The target was a Streptomyces protein containing a phage tail sheath C-terminal domain, and the sequence used may cover only one domain of it. The site lay across several of its strands, a short helical stretch and the neighbouring loops.

Target sequence: MSMTNSKGPARATLPQEDTRPKRLVSYLSESIRHSSTWAVFEPNDERLWASVRGAALATLTRSWQQGALEGKTPEEAFYVVCDASNNPQESIDDGKVICDIGIAPVRPAEFVTFTITQIARQSA

The starting design was an 86-residue minibinder: EKLKFKFKKLFSKNKKDKSIFIYRLDITKDGKPSSSKTMNIKLTIDKKTGKPTVTVLNTSSMSEEDAEKFVKDNEKEIVDQIKALQ

Computed backbone of the complex, before any changes:
Amino acid sequence: MSMTNSKGPARATLPQEDTRPKRLVSYLSESIRHSSTWAVFEPNDERLWASVRGAALATLTRSWQQGALEGKTPEEAFYVVCDASNNPQESIDDGKVICDIGIAPVRPAEFVTFTITQIARQSA
Amino acid sequence: EKLKFKFKKLFSKNKKDKSIFIYRLDITKDGKPSSSKTMNIKLTIDKKTGKPTVTVLNTSSMSEEDAEKFVKDNEKEIVDQIKALQ
Repeated sequence: MSMTNSKGPARATLPQEDTRPKRLVSYLSESIRHSSTWAVFEPNDERLWASVRGAALATLTRSWQQGALEGKTPEEAFYVVCDASNNPQESIDDGKVICDIGIAPVRPAEFVTFTITQIARQSA
Repeated sequence: EKLKFKFKKLFSKNKKDKSIFIYRLDITKDGKPSSSKTMNIKLTIDKKTGKPTVTVLNTSSMSEEDAEKFVKDNEKEIVDQIKALQ
């Protein structure tokens, strides 16, 4: 069993549906967390949230370019929210960066949402 | 006590039989920033009937249960304000 990576939210409830969107979500979640592990060295503030948002956008854009996401433009294929509106003081105090993501996978052709939690520098 | 809703459109998709919109909803009470609550909601409008449906997608500032109750209790107002923006 691997113990690497962040201690993100528990996977208390697994979806009971088709495994294809579950695998895509897992892949994107892991890719984005991996591309933003440097966050552990940064203060948990607006600058960090913008950087994590940028990492997520880059990964999602690449996935769209590879044909995994539906839409003629990236804006039709996904959204990312990572700012003050979803990073309240409580999560900041816990050392967490919360990133809400929605995607339109080609299969199934349904909109899917998920949340990524990344670890930032702990406040003293 | 007055609730104020702010909406930011995150996503929209126009399908044959329905329109789908994703909004970030910010709710403040009596204009106090400290009372601010946020959630992501999905508005689906059936193109044949025009019937709207609002569901909660994500929330970080309130429980999912509270967010679902809030949306159910305020569905008409939420839909009316979104339509006024369009």

At the outset, the binder's strands met the aromatic target residues Y79 and F111, the acidic E70, E76 and D100, and the polar loop residues S85 and N86. All structures and binding changes here were computed by a model that scored predicted interfaces, and none was measured. Each mutant was made from the current lead, meaning the best design up to that point, and mutated positions always refer to the binder.

## Mutant 1: position 24

R to L at position 24 replaced an arginine on the binder's second strand that hydrogen-bonded to target S85. Predicted binding was about the same, and the starting design remained the current lead. The leucine rested against S85 in a shifted pose, suggesting that the hydrogen bond was dispensable.

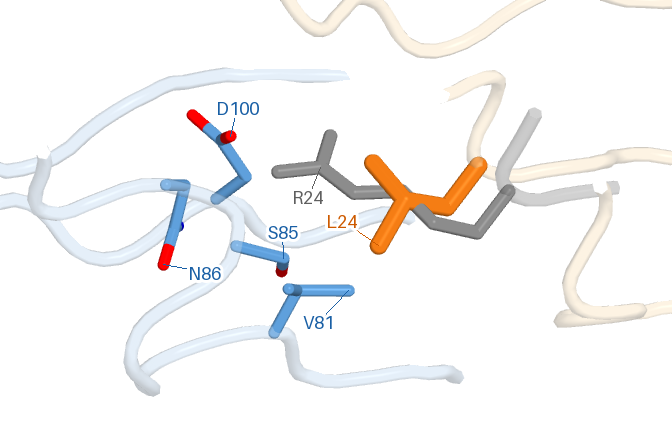
R to L at position 24, with the old side chain in gray, the new one in orange and target V81, S85, N86 and D100 in blue. Only one of the repeated predictions is pictured each time, with dashes for its possible hydrogen bonds; the text follows the consensus of the predictions, so the two can differ.

## Mutant 2: position 24

R to H at position 24 exchanged the same partner of target S85 for a compact polar ring. By the score, this mutant was level with the current lead, and it was not kept. Histidine both touched and hydrogen-bonded to S85, while the pose shifted and binder L57 settled against target T113. These contacts brought no evident net advantage.

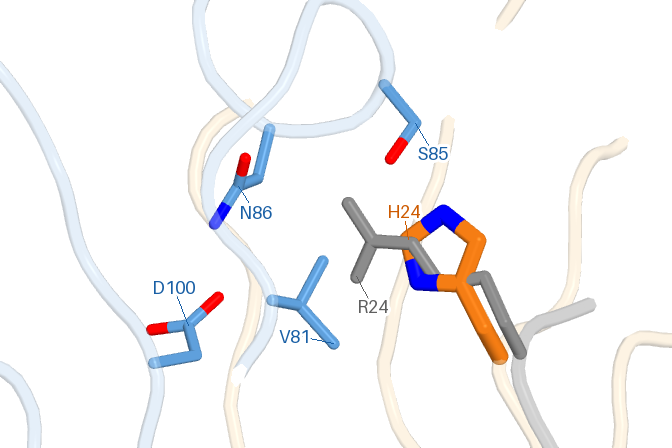
R to H at position 24, beside target V81, S85, N86 and D100.

## Mutant 3: positions 10 and 38

L to V at position 10 was paired with T to I at position 38. Binder L10 had lain against target Y79, while T38 had touched target S85 and hydrogen-bonded to its backbone. The result was a poorer predicted binder and was dropped. It could not be placed reliably on the target. Valine's shorter reach or the loss of threonine's hydroxyl might have been responsible.

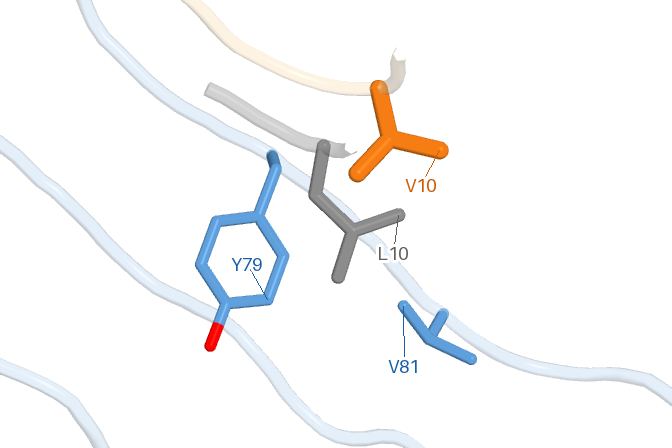
L to V at position 10, with target Y79 and V81.

## Mutant 4: positions 22 and 24

I to W at position 22 and R to Y at position 24 put two aromatic rings on the second strand. The isoleucine had contacted target Y79 and F111, and the arginine had bonded to target S85. Together the mutations were predicted to diminish binding, so the current lead stood. No dependable pose emerged, leaving crowding by the rings as only a possible explanation.

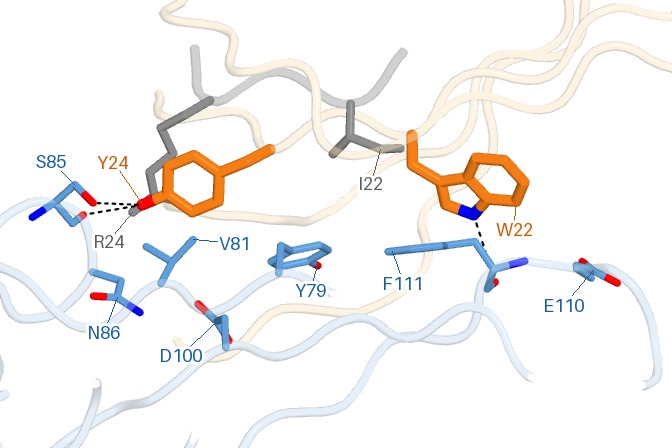
I to W at position 22 and R to Y at position 24, among target residues including Y79, S85 and F111.

## Mutant 5: positions 22 and 57

I to F at position 22 came with L to F at position 57. Binder I22 had sat against target Y79 and F111, whereas L57, on the fourth strand, had only grazed target Y79 and T113. This mutant was inferior by the score and was set aside. Its placement was uncertain. One or both rigid rings may have fitted poorly, despite preserving hydrophobic character.

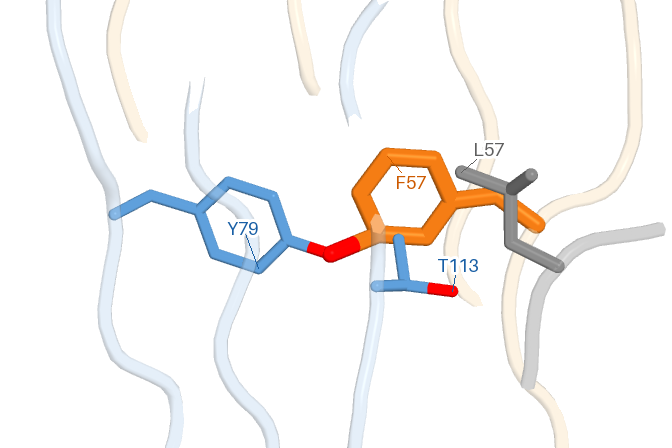
L to F at position 57, near target Y79 and T113.

## Mutant 6: position 11

F to Y at position 11 added a hydroxyl to a first-strand ring that lay against target E76 and F111. The mutation was predicted to boost binding, and this mutant became the current lead. In a shifted pose, tyrosine kept both contacts and also reached target A104. A ring with a polar tip plausibly suited this boundary between hydrophobic and polar surface.

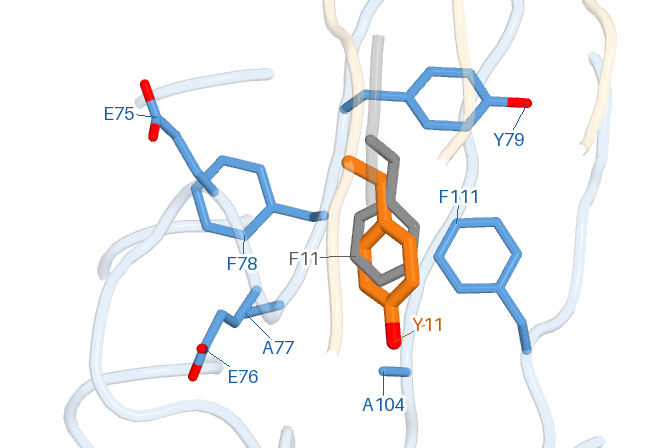
F to Y at position 11, with target residues including E76, A77, A104 and F111.

## Mutant 7: position 58

N to Q at position 58 lengthened a fourth-strand amide that, in the current lead, only brushed target D100 and T115. The mutant was a far better predicted binder and took over as the current lead. Glutamine hydrogen-bonded to target Y79 and to the backbone of target I101 and F114, while fitting against D100 and T113. One extra methylene apparently brought the amide within reach of partners that asparagine had missed.

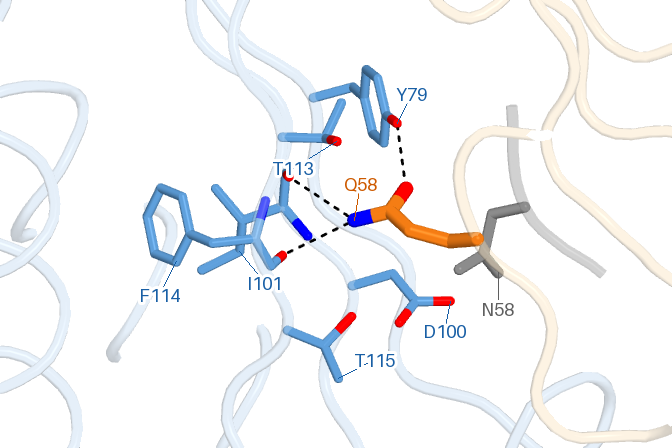
N to Q at position 58, surrounded by target Y79, D100, I101, T113, F114 and T115.

## Mutant 8: position 10

L to V at position 10, this time alone, shortened a side chain that now contacted both Y79 and V81 of the target. It was predicted to diminish binding sharply and was rejected. Valine retained Y79 but lost V81, although binder Y11 gained a contact with target A77. Leucine's length was probably needed to span the two hydrophobic strand residues.

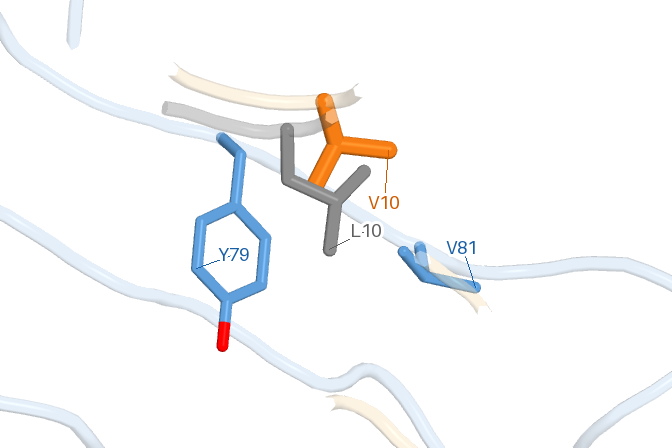
L to V at position 10, next to target Y79 and V81.

## Mutant 9: position 12

S to T at position 12 added a methyl group to a first-strand residue with no consistent target contact. The score hardly moved, and the current lead was retained. Threonine found no stable partner either, which may explain the indifference. Elsewhere, binder T38 lost its packing against target S85 without apparent cost.

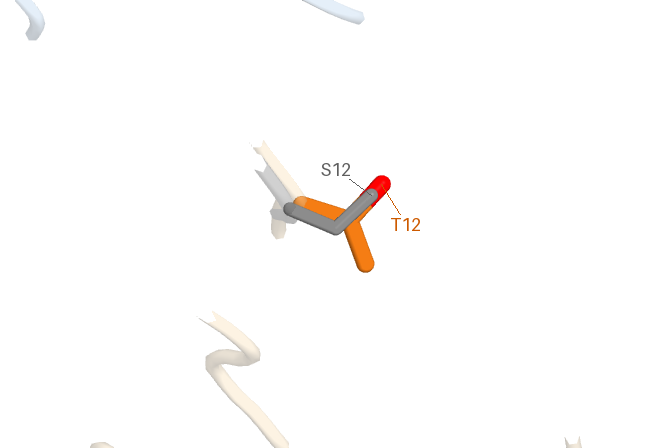
S to T at position 12, with no target residue close enough to be drawn.

## Mutant 10: position 22

I to V at position 22 trimmed the side chain lying against target Y79 and F111. This gave a comparable predicted binder, and the current lead kept its isoleucine. Valine reached both aromatic residues, so the additional carbon seemed unnecessary.

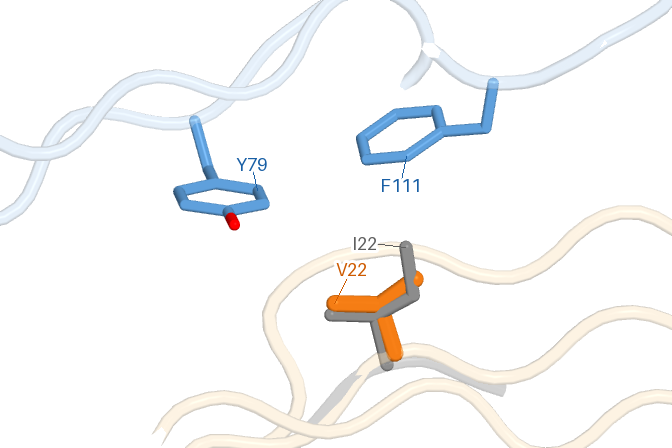
I to V at position 22, beside target Y79 and F111.

## Mutant 11: position 40

N to M at position 40 put a longer, nonpolar chain on the third strand, where asparagine had made only glancing contact with target Y79, V81 and D100. By the score the mutant was far inferior, and it was discarded. There was no trustworthy pose to explain the loss. Methionine might have crowded the area around Y79 and D100 that binder Q58 also used.

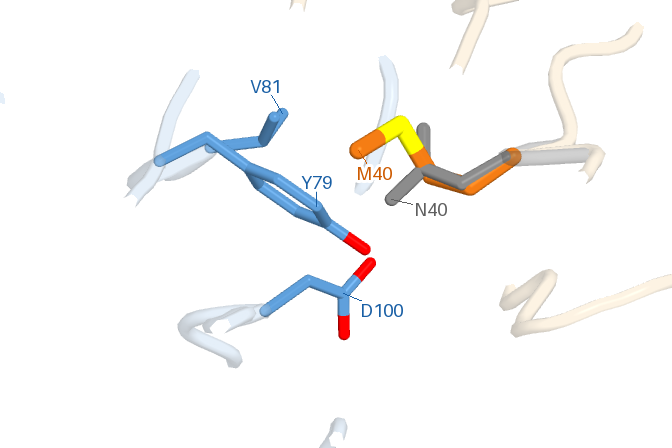
N to M at position 40, with the mutant laid onto the earlier design's pose near target Y79, V81 and D100.

## Mutant 12: position 57

L to S at position 57 substituted a small polar residue for a leucine that by now leaned on target T113. A poorer predicted binder resulted, and leucine stayed. Serine scarcely reached T113, so lost nonpolar packing was the likely cause.

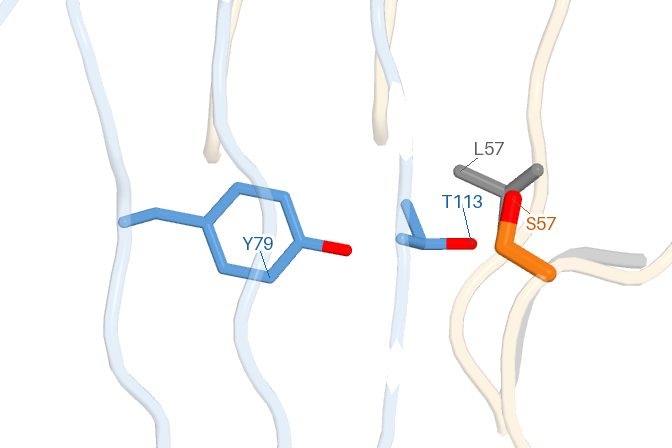
L to S at position 57, with target Y79 and T113.

## Mutant 13: position 58

Q to T at position 58 replaced the amide that bonded to target Y79 and the I101 and F114 backbone and lay against D100 and T113. The mutation was predicted to diminish binding greatly and was not adopted. Only a faint contact with D100 remained. Threonine can form hydrogen bonds, but its short, branched side chain presumably could not span this site.

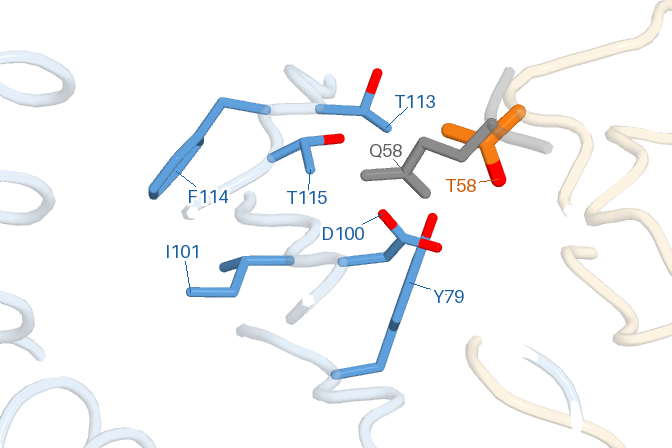
Q to T at position 58, among target Y79, D100, I101, T113, F114 and T115.

## Mutant 14: positions 40 and 58

N to S at position 40 was combined with Q to D at position 58. Binder N40 had skimmed target Y79, V81 and D100, and Q58 had held the hydrogen bonds to target Y79, I101 and F114. The pair was inferior by the score, leaving the current lead in place. Serine just grazed Y79, and aspartate lost the hydrogen bonds while sitting against the similarly charged D100, a probable source of repulsion. Binder S60 gained a hydrogen bond to the backbone of target S85. The effects of the two mutations could not be separated.

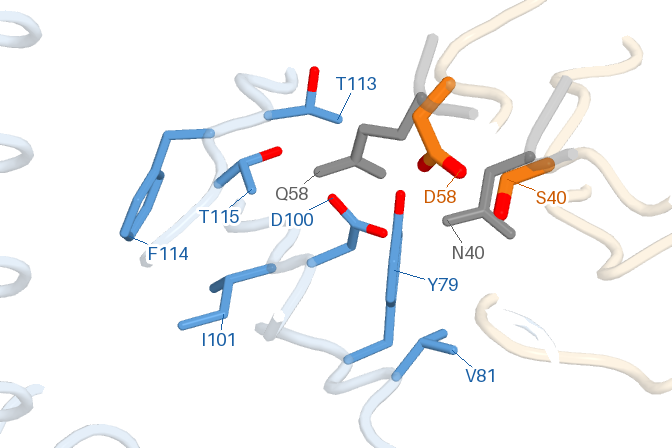
Q to D at position 58 and N to S at position 40, with target residues including Y79, V81, D100 and T113.

## Mutant 15: position 13

K to G at position 13 removed a lysine whose initial salt bridge to target E70 had dwindled to a marginal contact. Predicted binding was essentially unchanged, and the mutation was not carried forward. Glycine had no lasting contact, but binder K15 formed a salt bridge with E70 while giving up a hydrogen bond to the backbone of target A109. The lysine at position 13 had apparently been contributing little.

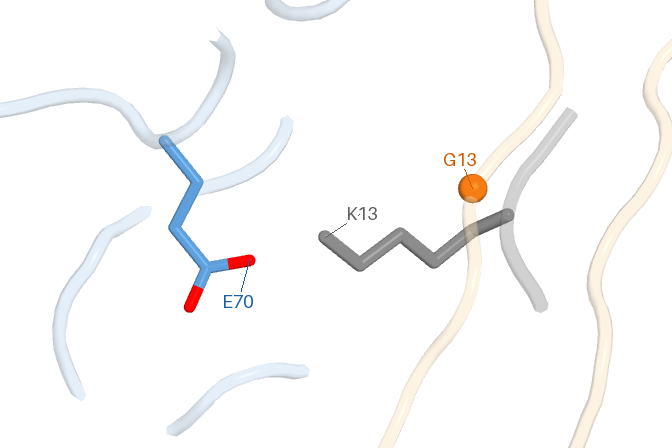
K to G at position 13, near target E70.

## Mutant 16: positions 13 and 22

K to M at position 13 accompanied I to V at position 22. The lysine had lightly touched target E70, and the isoleucine had rested on target Y79 and F111. Superior by the score, this mutant became the current lead with both mutations. Methionine lay against target E70 and E76, and valine kept both aromatic contacts. Binder Y11 gained a hydrogen bond to the E76 backbone and contact with target A77, while binder K15 formed a salt bridge with E70. Since the valine alone had made no clear difference, methionine probably drove the gain, perhaps by packing along the nonpolar stems of the glutamates.

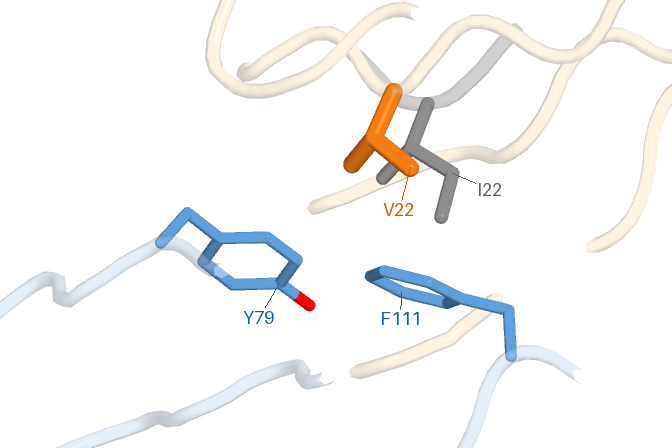
I to V at position 22, shown with target Y79 and F111.

## Mutant 17: position 38

T to K at position 38 put a long, charged chain in place of the threonine bonded to the backbone of target S85. The mutant was neither a better nor a poorer predicted binder, so threonine remained. Lysine lay against S85 without the hydrogen bond, suggesting that this loop accepted either kind of contact.

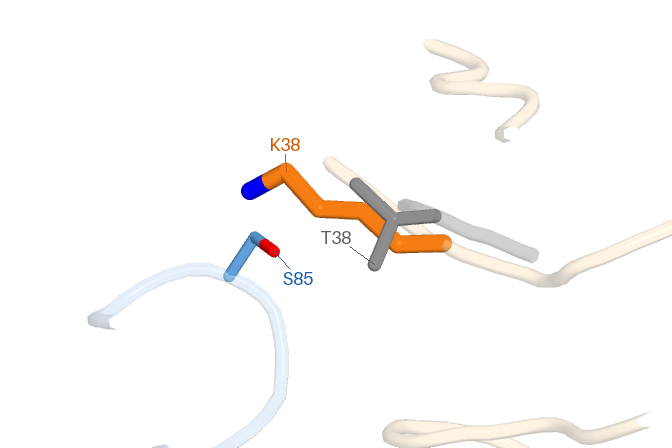
T to K at position 38, beside target S85.

## Mutant 18: positions 11 and 24

Y to M at position 11 was made together with R to W at position 24. The tyrosine had contacted target E76, A77, A104 and F111 and bonded to the E76 backbone, while the arginine had touched target V81 and bonded to S85. This was a much poorer predicted binder and was not kept. It adopted a different pose, with methionine on target Y79 and tryptophan on target E75 and E76. Loss of the tyrosine, addition of the bulky tryptophan or both could have upset the earlier arrangement.

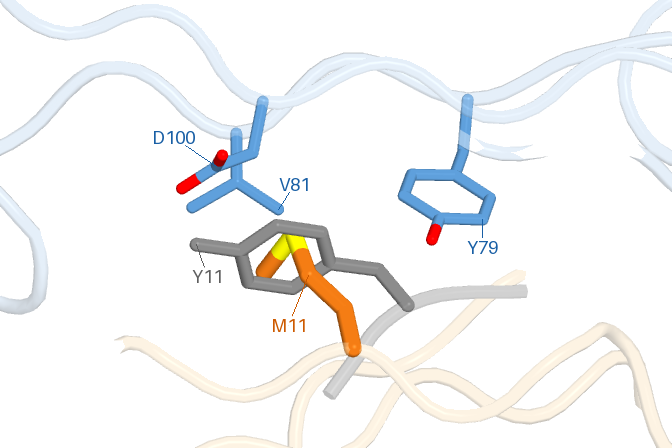
Y to M at position 11, with the old binder laid onto the new pose near target Y79, V81 and D100.

## The final design and the target's preferences

The best design was mutant 16: EKLKFKFKKLYSMNKKDKSIFVYRLDITKDGKPSSSKTMNIKLTIDKKTGKPTVTVLQTSSMSEEDAEKFVKDNEKEIVDQIKALQ

It carried F to Y at position 11, K to M at position 13, I to V at position 22 and N to Q at position 58. It was a far better predicted binder than the starting design, with a confidently modelled interface.

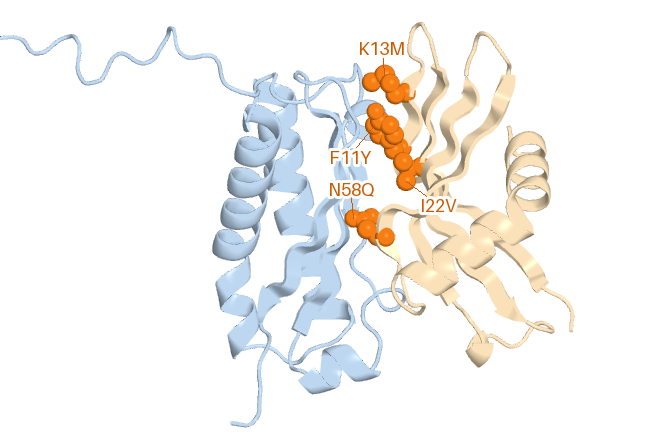
The whole final complex, with the target in pale blue, the binder in pale orange and the side chains that differ from the start as orange spheres.

The predictions favored an interface carried by binder positions 10, 11 and 58. Position 58 called for glutamine, a neutral amide long enough to reach target Y79 and the backbone of I101 and F114. Position 10 suited leucine, which spanned target Y79 and V81, and position 11 suited tyrosine, set between the target's helix, A104 and F111. Support came from leucine at position 57, methionine at position 13 and either valine or isoleucine at position 22. Positions 12, 24 and 38 tolerated the single mutations tried.

The predictions argued against shorter side chains at positions 10, 57 and 58, and against methionine at position 40. With less certainty, because the mutations came in pairs, they also disfavored aromatic rings at positions 22 and 24 and an acidic residue beside target D100. Overall, they favored side chains of just the right reach, with hydrophobic packing around target Y79, V81 and F111 and polar tips placed to meet the target's backbone.